A binder for an exposed helix must cover its aromatic and aliphatic side chains while accommodating the polar groups between them, which lose contact with water when the surfaces meet. That was the problem posed by a largely helical site on an M67 family metallopeptidase from Cohnella.

The target sequence was: MSNVMSVKLAQQMNNDLIAACRSRLPQEACGVIYGKKSESGETLIPDGFSLVRNVSSSANDSFAFDRNDWIAACYEAQKNQRHIVGVFHSHPAGTCAPSVRDEQALVPWESYWIVGFAGPHPNTAVFKHTGDEWIPLPLTCVP

The starting design, a 90-residue minibinder, was: QSSNNSYTLKIDGNGEERRFDSDEELARFLLDIVNRARNASEEEKEKLAKDLGFKSAESLDRFVSILGPDEDEDGVKDILDFLEELYRLV

This is the structural model for those sequences.
């Protein structure tokens, strides 16, 4: 389980992430979050993301990473000394709460990001997983 | 199953793309990077890093360390195993 307890997110990155996920509607978008942790390891400081093509056979309500895009993201991260600190996906018609299917697709990441498009304004939530449950991480958007 | 994988990576500082038509082709490319970096002088390693689009020789050394094939007889298999471990993460 990660020691992350909160997330400090630049507003522009949140705007860009939402816009990227919107460009894939009505399909679920997915991809990787780059960033670092504070010296204590308790604050996650994201610094970018990359979309990964969703190759799920049911792409409107599930996601699966394209193998090529996943490997390319890993390679680019290493070239640029970036760290993948999370994964994201979107809910085209749902909230940013984890779904039953999301709870079954456990991935060992520092953070799990969900962008929900239910309602007039999209919303981003970030979680960690203890092995048993999804725990929301307080998200502070900063200028 | 996995025999049909193909990859397109941006492999230099100019964003030139290169296609690999199998896991084995990719693994051989990555192993070549590892072997060249391990055998390079610092000057050669700086040039290699630049040519491959790495930030520095230190970035390249870190990449080589993460791939970490043992210096056994089958470095390609080590890298193929690493790629499979990466897929288990997603």

All structures and changes in binding were computational predictions, not laboratory measurements. Each step introduced one or more mutations into the parent, the best binder up to that point.

The first step, Leu86Ser, was predicted to weaken binding. In the binder's fourth helix, Leu86 had rested against target Trp70, Ile71 and Cys74, with a backbone hydrogen bond to Trp70. The variant could not be placed reliably, and small, polar serine was probably a poor cover for this hydrophobic patch. Leucine was retained.

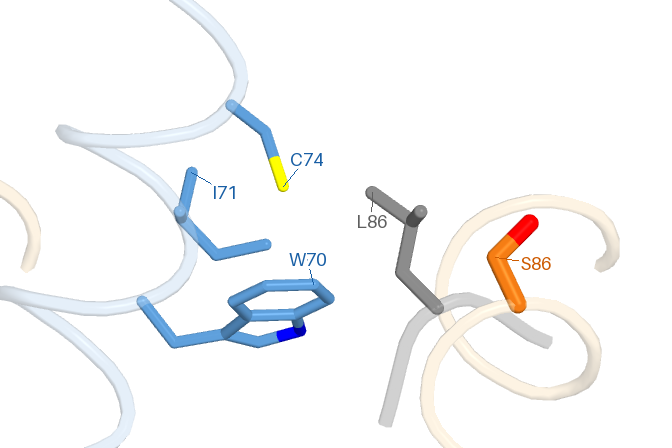
Leu86Ser is overlaid on the parent's pose, with the old side chain gray, the new one orange, and target Trp70, Ile71 and Cys74 blue. Throughout, dashed lines are the polar contacts of just the one model drawn; the discussion ignores those that don't recur across predictions.

Phe54Tyr left computed binding about level and was not kept. The loop phenylalanine had touched target Tyr75 and Lys79; tyrosine held only Lys79, while binder Leu30 came against Tyr75. The position apparently tolerated a hydroxyl on its ring.

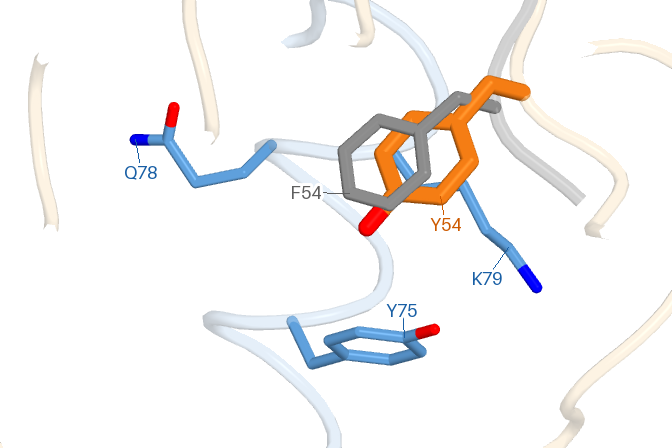
Phe54Tyr is shown with target Tyr75, Gln78 and Lys79.

Leu86Phe underperformed badly in silico and was discarded. No dependable arrangement replaced the leucine's fit against target Trp70, Ile71 and Cys74. Since phenylalanine is also hydrophobic, this result and the serine result together suggested a requirement for size and shape as well as nonpolar character.

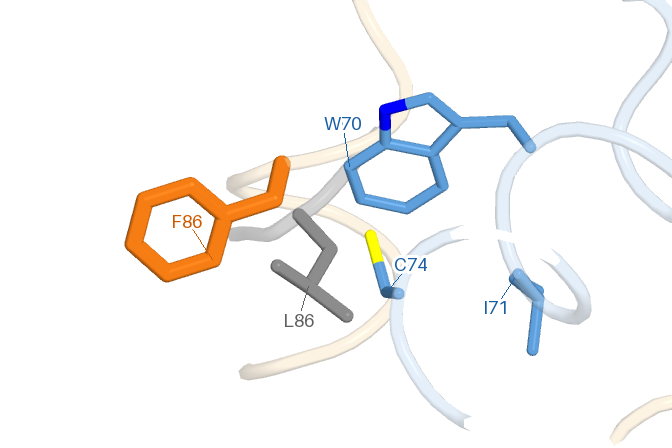
Leu86Phe is shown with target Trp70, Ile71 and Cys74.

Lys10Arg, Ile11Pro and Leu89Phe, made together, were expected to reduce affinity sharply. Binder Lys10 had formed a backbone hydrogen bond to target Lys79, Ile11 had grazed target Tyr75, and Leu89 had lain on target Trp70 while its backbone bonded to Trp109. The variant's placement was uncertain. Proline might have distorted the end of the first strand, or phenylalanine crowded Trp70, but the effects were inseparable, and all three mutations were dropped.

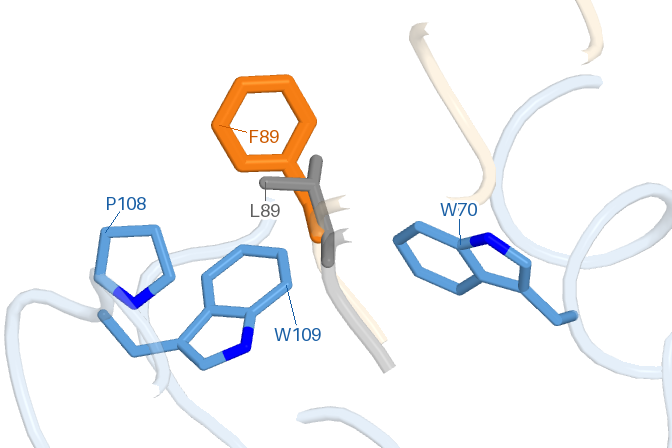
Leu89Phe is shown with target Trp70, Pro108 and Trp109.

Tyr87Ala made little difference to predicted binding, so the parent stood. This fourth-helix residue kept its contact with target Arg67 but lost target Ile71, as did binder Leu86. Binder Leu83 took up contact with Ile71, perhaps compensating for the missing ring.

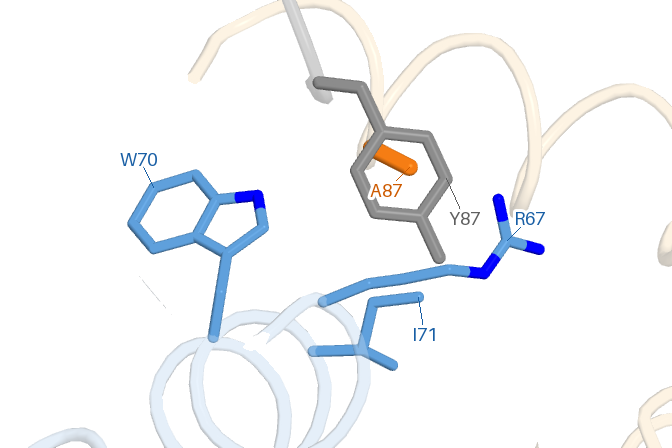
Tyr87Ala is shown with target Arg67, Trp70 and Ile71.

With Leu26Val, Leu30Val and Gly53Asp, computed binding fell steeply, and the set was rejected. The original residues had only brushed target Ile71, Tyr75 and Lys79, respectively, yet the variant gave no trustworthy complex. Such light contacts did not explain the loss. Shorter, branched residues in the first helix, or removal of a flexible loop glycine, may have disturbed the binder's own fold.

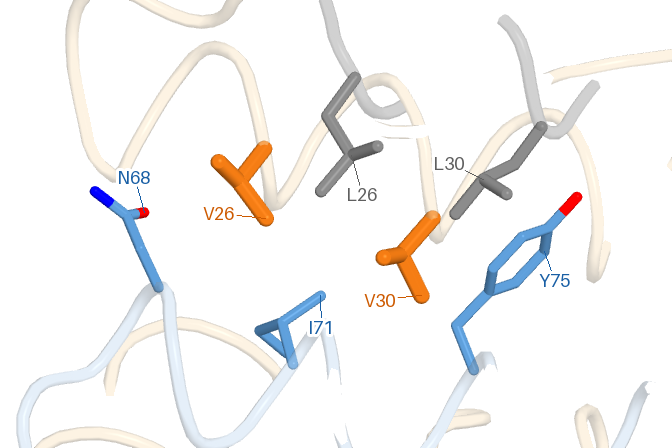
Leu26Val and Leu30Val are shown with target Asn68, Ile71 and Tyr75.

Phe63Thr was predicted to weaken binding greatly. From the third helix, the phenyl ring had reached target Tyr75 and Gln78, and without it the binding mode was unresolved. Threonine, short and less suited to helices, probably could not fill that space. Phe63 stayed.

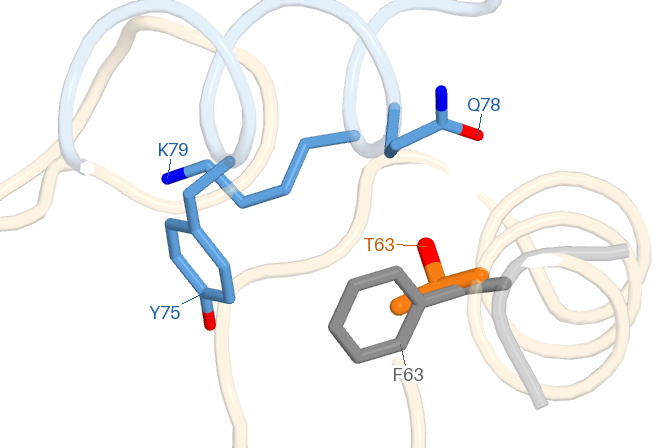
Phe63Thr is overlaid on the parent's pose beside target Tyr75, Gln78 and Lys79.

Gly13Lys outperformed the parent in silico and was carried forward. Neither residue at this loop position touched the target consistently, but nearby binder Lys10 gained contact with target Glu76. The benefit may have been indirect, since replacing glycine narrows the conformations open to a loop.

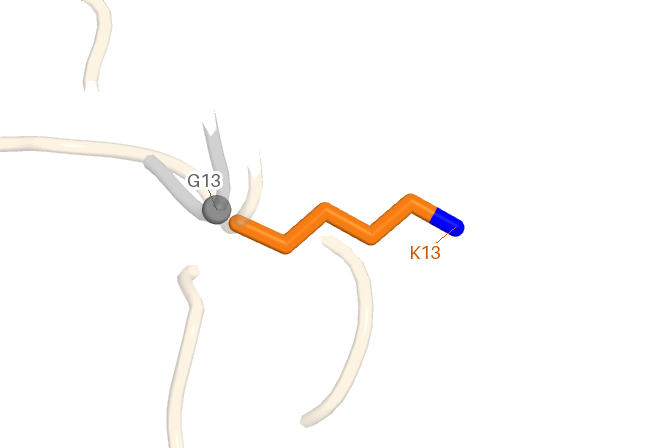
Gly13Lys is shown with no target residue near enough to draw.

Ser59Ala was expected to enhance affinity and joined Lys13 in the parent. This third-helix serine had hydrogen-bonded to target Gln81; alanine lost the bond but still nestled against the glutamine. An exposed hydrogen bond competes with water and often contributes little, so alanine's preference for helices may have outweighed it.

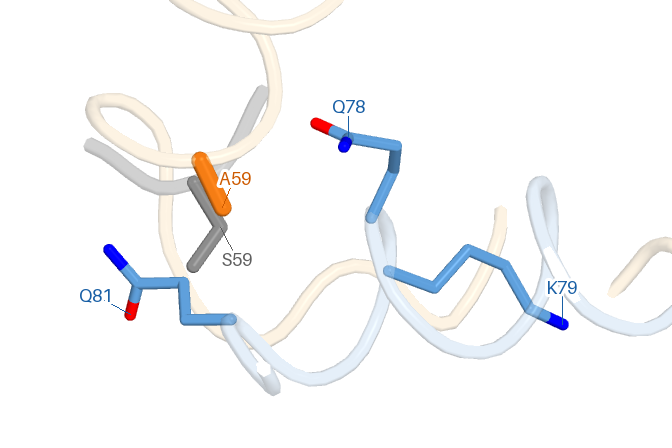
Ser59Ala is shown with target Gln78, Lys79 and Gln81.

After Ser6Val, computed binding was essentially unchanged, and serine remained. Both residues bonded to target Asn68 through the loop backbone, an interaction that need not depend on the side chain.

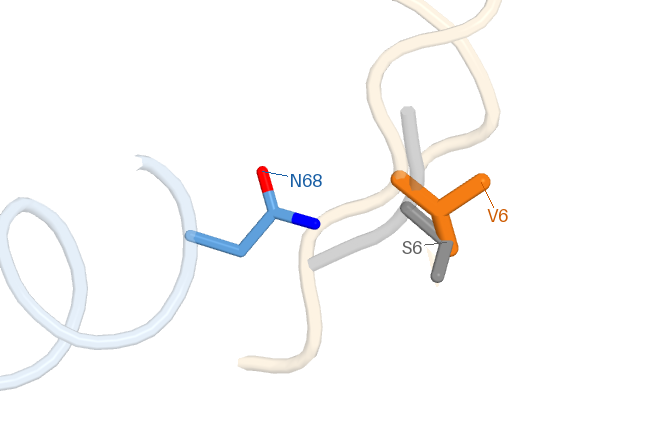
Ser6Val is shown with target Asn68.

Val90Ile was predicted to strengthen binding and was adopted. The binder's terminal residue lay against target Phe65 and Trp70 both before and after. Isoleucine's extra carbon plausibly covered the same aromatic surface more completely.

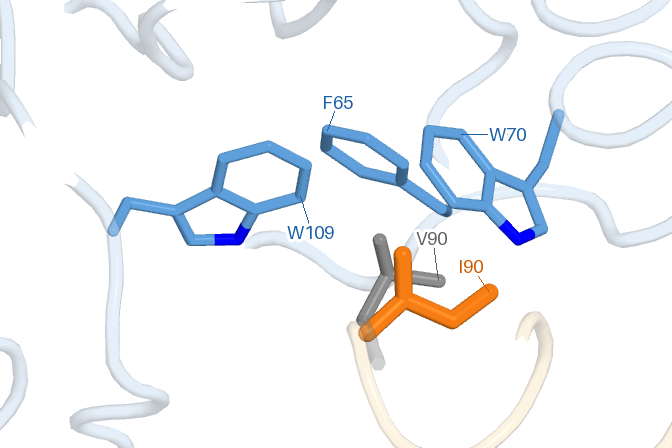
Val90Ile is shown with target Phe65, Trp70 and Trp109.

Phe54Ile drove computed binding far down and was not retained. In this parent, the ring spanned target Tyr75, Gln78 and Lys79. Isoleucine reached only Lys79, and neighboring binder Lys55 lost its backbone-to-backbone hydrogen bond with that residue. New contacts elsewhere, including a salt bridge from binder Asp23 to target Arg67, did not compensate. Because tyrosine had been tolerated, a flat ring seemed important for positioning the loop.

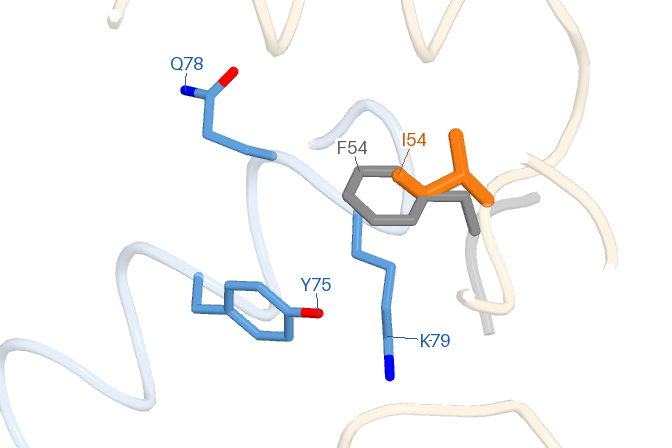
Phe54Ile is shown with target Tyr75, Gln78 and Lys79.

Ile66Lys performed much like the parent in silico and was set aside. In the third helix, the longer lysine turned a glancing contact with target Gln78 into a fuller one, showing that added contact need not raise predicted affinity.

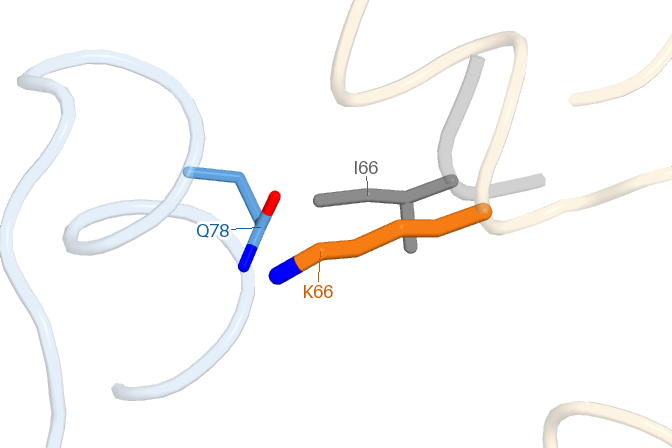
Ile66Lys is shown with target Gln78.

The combination of Tyr7Phe, Phe63Thr and Leu86His was expected to reduce affinity severely and was abandoned. On the first strand, Phe7 preserved the contacts with target Asn68 and Ile71. Thr63, however, lost target Tyr75 and scarcely reached Gln78, while His86 kept its backbone bond to target Trp70 but left Ile71 and Cys74. Binder Leu89 also lost its bond to target Trp109. Phe63Thr had been very damaging alone and might have sufficed here; the shares of the other mutations were unknown.

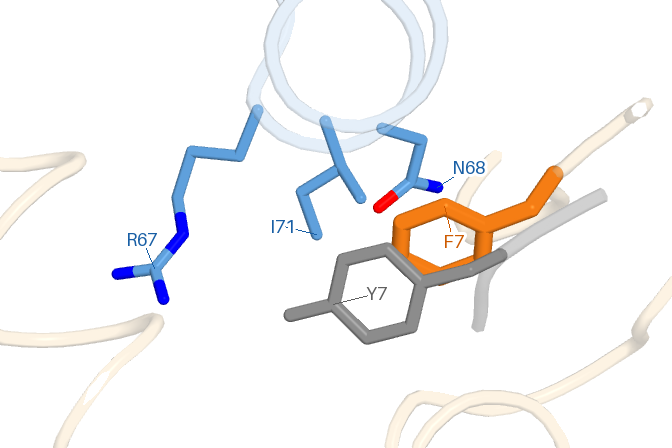
Tyr7Phe is shown with target Arg67, Asn68 and Ile71.

Ser2Asn had no appreciable effect on predicted binding and was not taken up. Neither residue in the amino-terminal loop engaged the target steadily. Binder Phe54 lost contact with target Tyr75, which, as with Phe54Tyr, seemed to cost little.

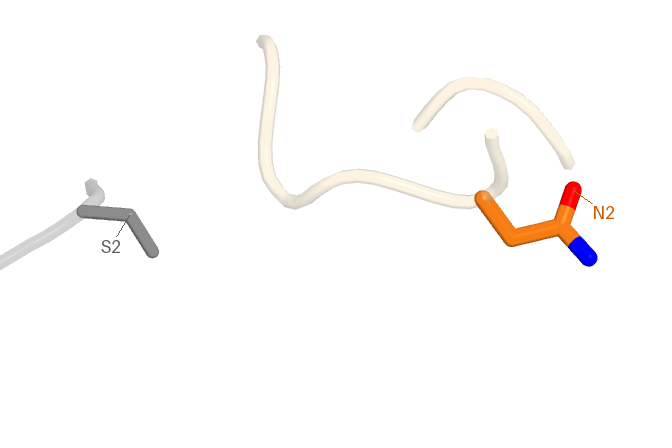
Ser2Asn is shown with the parent overlaid on the new pose and no target residue within drawing range.

Phe54Met underperformed by a wide margin in silico, leaving the parent in place. Like isoleucine, methionine touched only target Lys79, and binder Lys55 again lost its backbone bond there, along with its contact with target Asn80. Salt bridges from binder Asp23 and Glu84 to target Arg67 brought no rescue. A flexible hydrophobic chain was apparently no substitute for a ring.

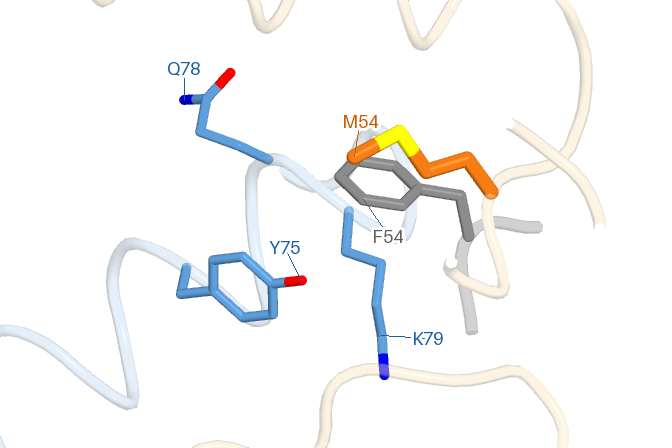
Phe54Met is shown with target Tyr75, Gln78 and Lys79.

With Phe63Trp, computed binding went down, and phenylalanine was kept. Both rings met target Tyr75 and Gln78, so the contacts alone offered no explanation. If threonine was too small for this position, tryptophan may have been too bulky to sit well.

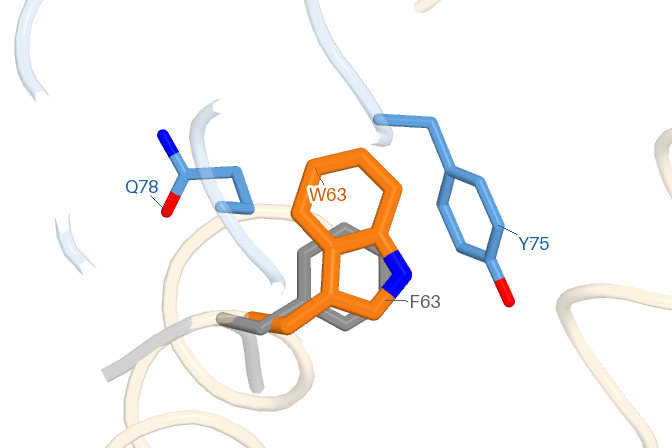
Phe63Trp is shown with target Tyr75 and Gln78.

Ile11Val, Leu30Phe and Ile66Lys together were predicted to strengthen binding, and all were accepted. Loop residue 11 had no persistent target contact before or after. Phe30 took over the leucine's contact with target Tyr75, and Lys66 again settled against target Gln78. Ile66Lys alone had been neutral, and aromatic packing between Phe30 and Tyr75 was a plausible source of the gain, but no variant isolated it.

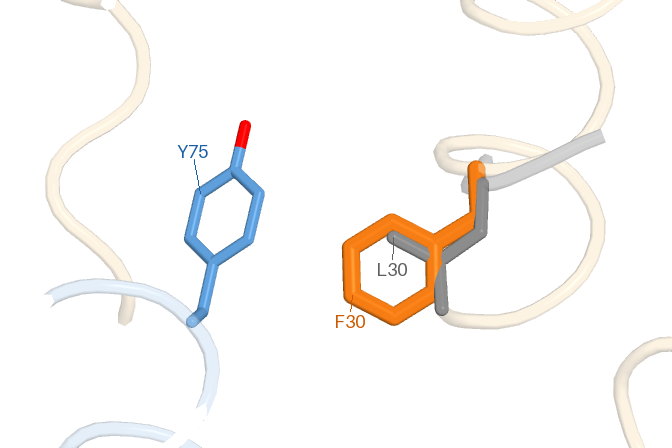
Leu30Phe is shown with target Tyr75.

The best design overall thus carried Ile11Val, Gly13Lys, Leu30Phe, Ser59Ala, Ile66Lys and Val90Ile. It far outperformed the starting design in silico, and its interface was predicted with confidence.

Its sequence was: QSSNNSYTLKVDKNGEERRFDSDEELARFFLDIVNRARNASEEEKEKLAKDLGFKSAEALDRFVSKLGPDEDEDGVKDILDFLEELYRLI

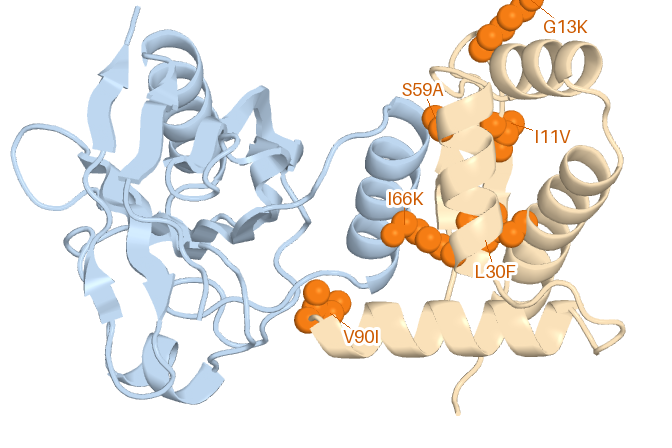
The whole complex is shown with the target pale blue, the binder pale orange, and side chains that differ from the start as orange spheres.

For this target, the predictions favored closely fitted hydrophobic side chains. The binder's key positions were 54, with an aromatic ring beside target Lys79; 63, with phenylalanine against target Tyr75 and Gln78; and 86, with leucine over target Ile71 and Cys74. Around them, binder Tyr7 and Leu9 covered more of the helix, and the backbones of binder residues 6, 10, 55, 86 and 89 supplied hydrogen bonds. The predictions also preferred isoleucine at 90 against target Phe65 and Trp70, alanine at 59 beside target Gln81, lysine at 13 away from the interface, and Val11, Phe30 and Lys66 as a group. They disfavored nonaromatic replacements at 54, much smaller or bulkier residues at 63 and 86, and the combinations that put proline at 11 or shortened the first helix's leucines while replacing Gly53.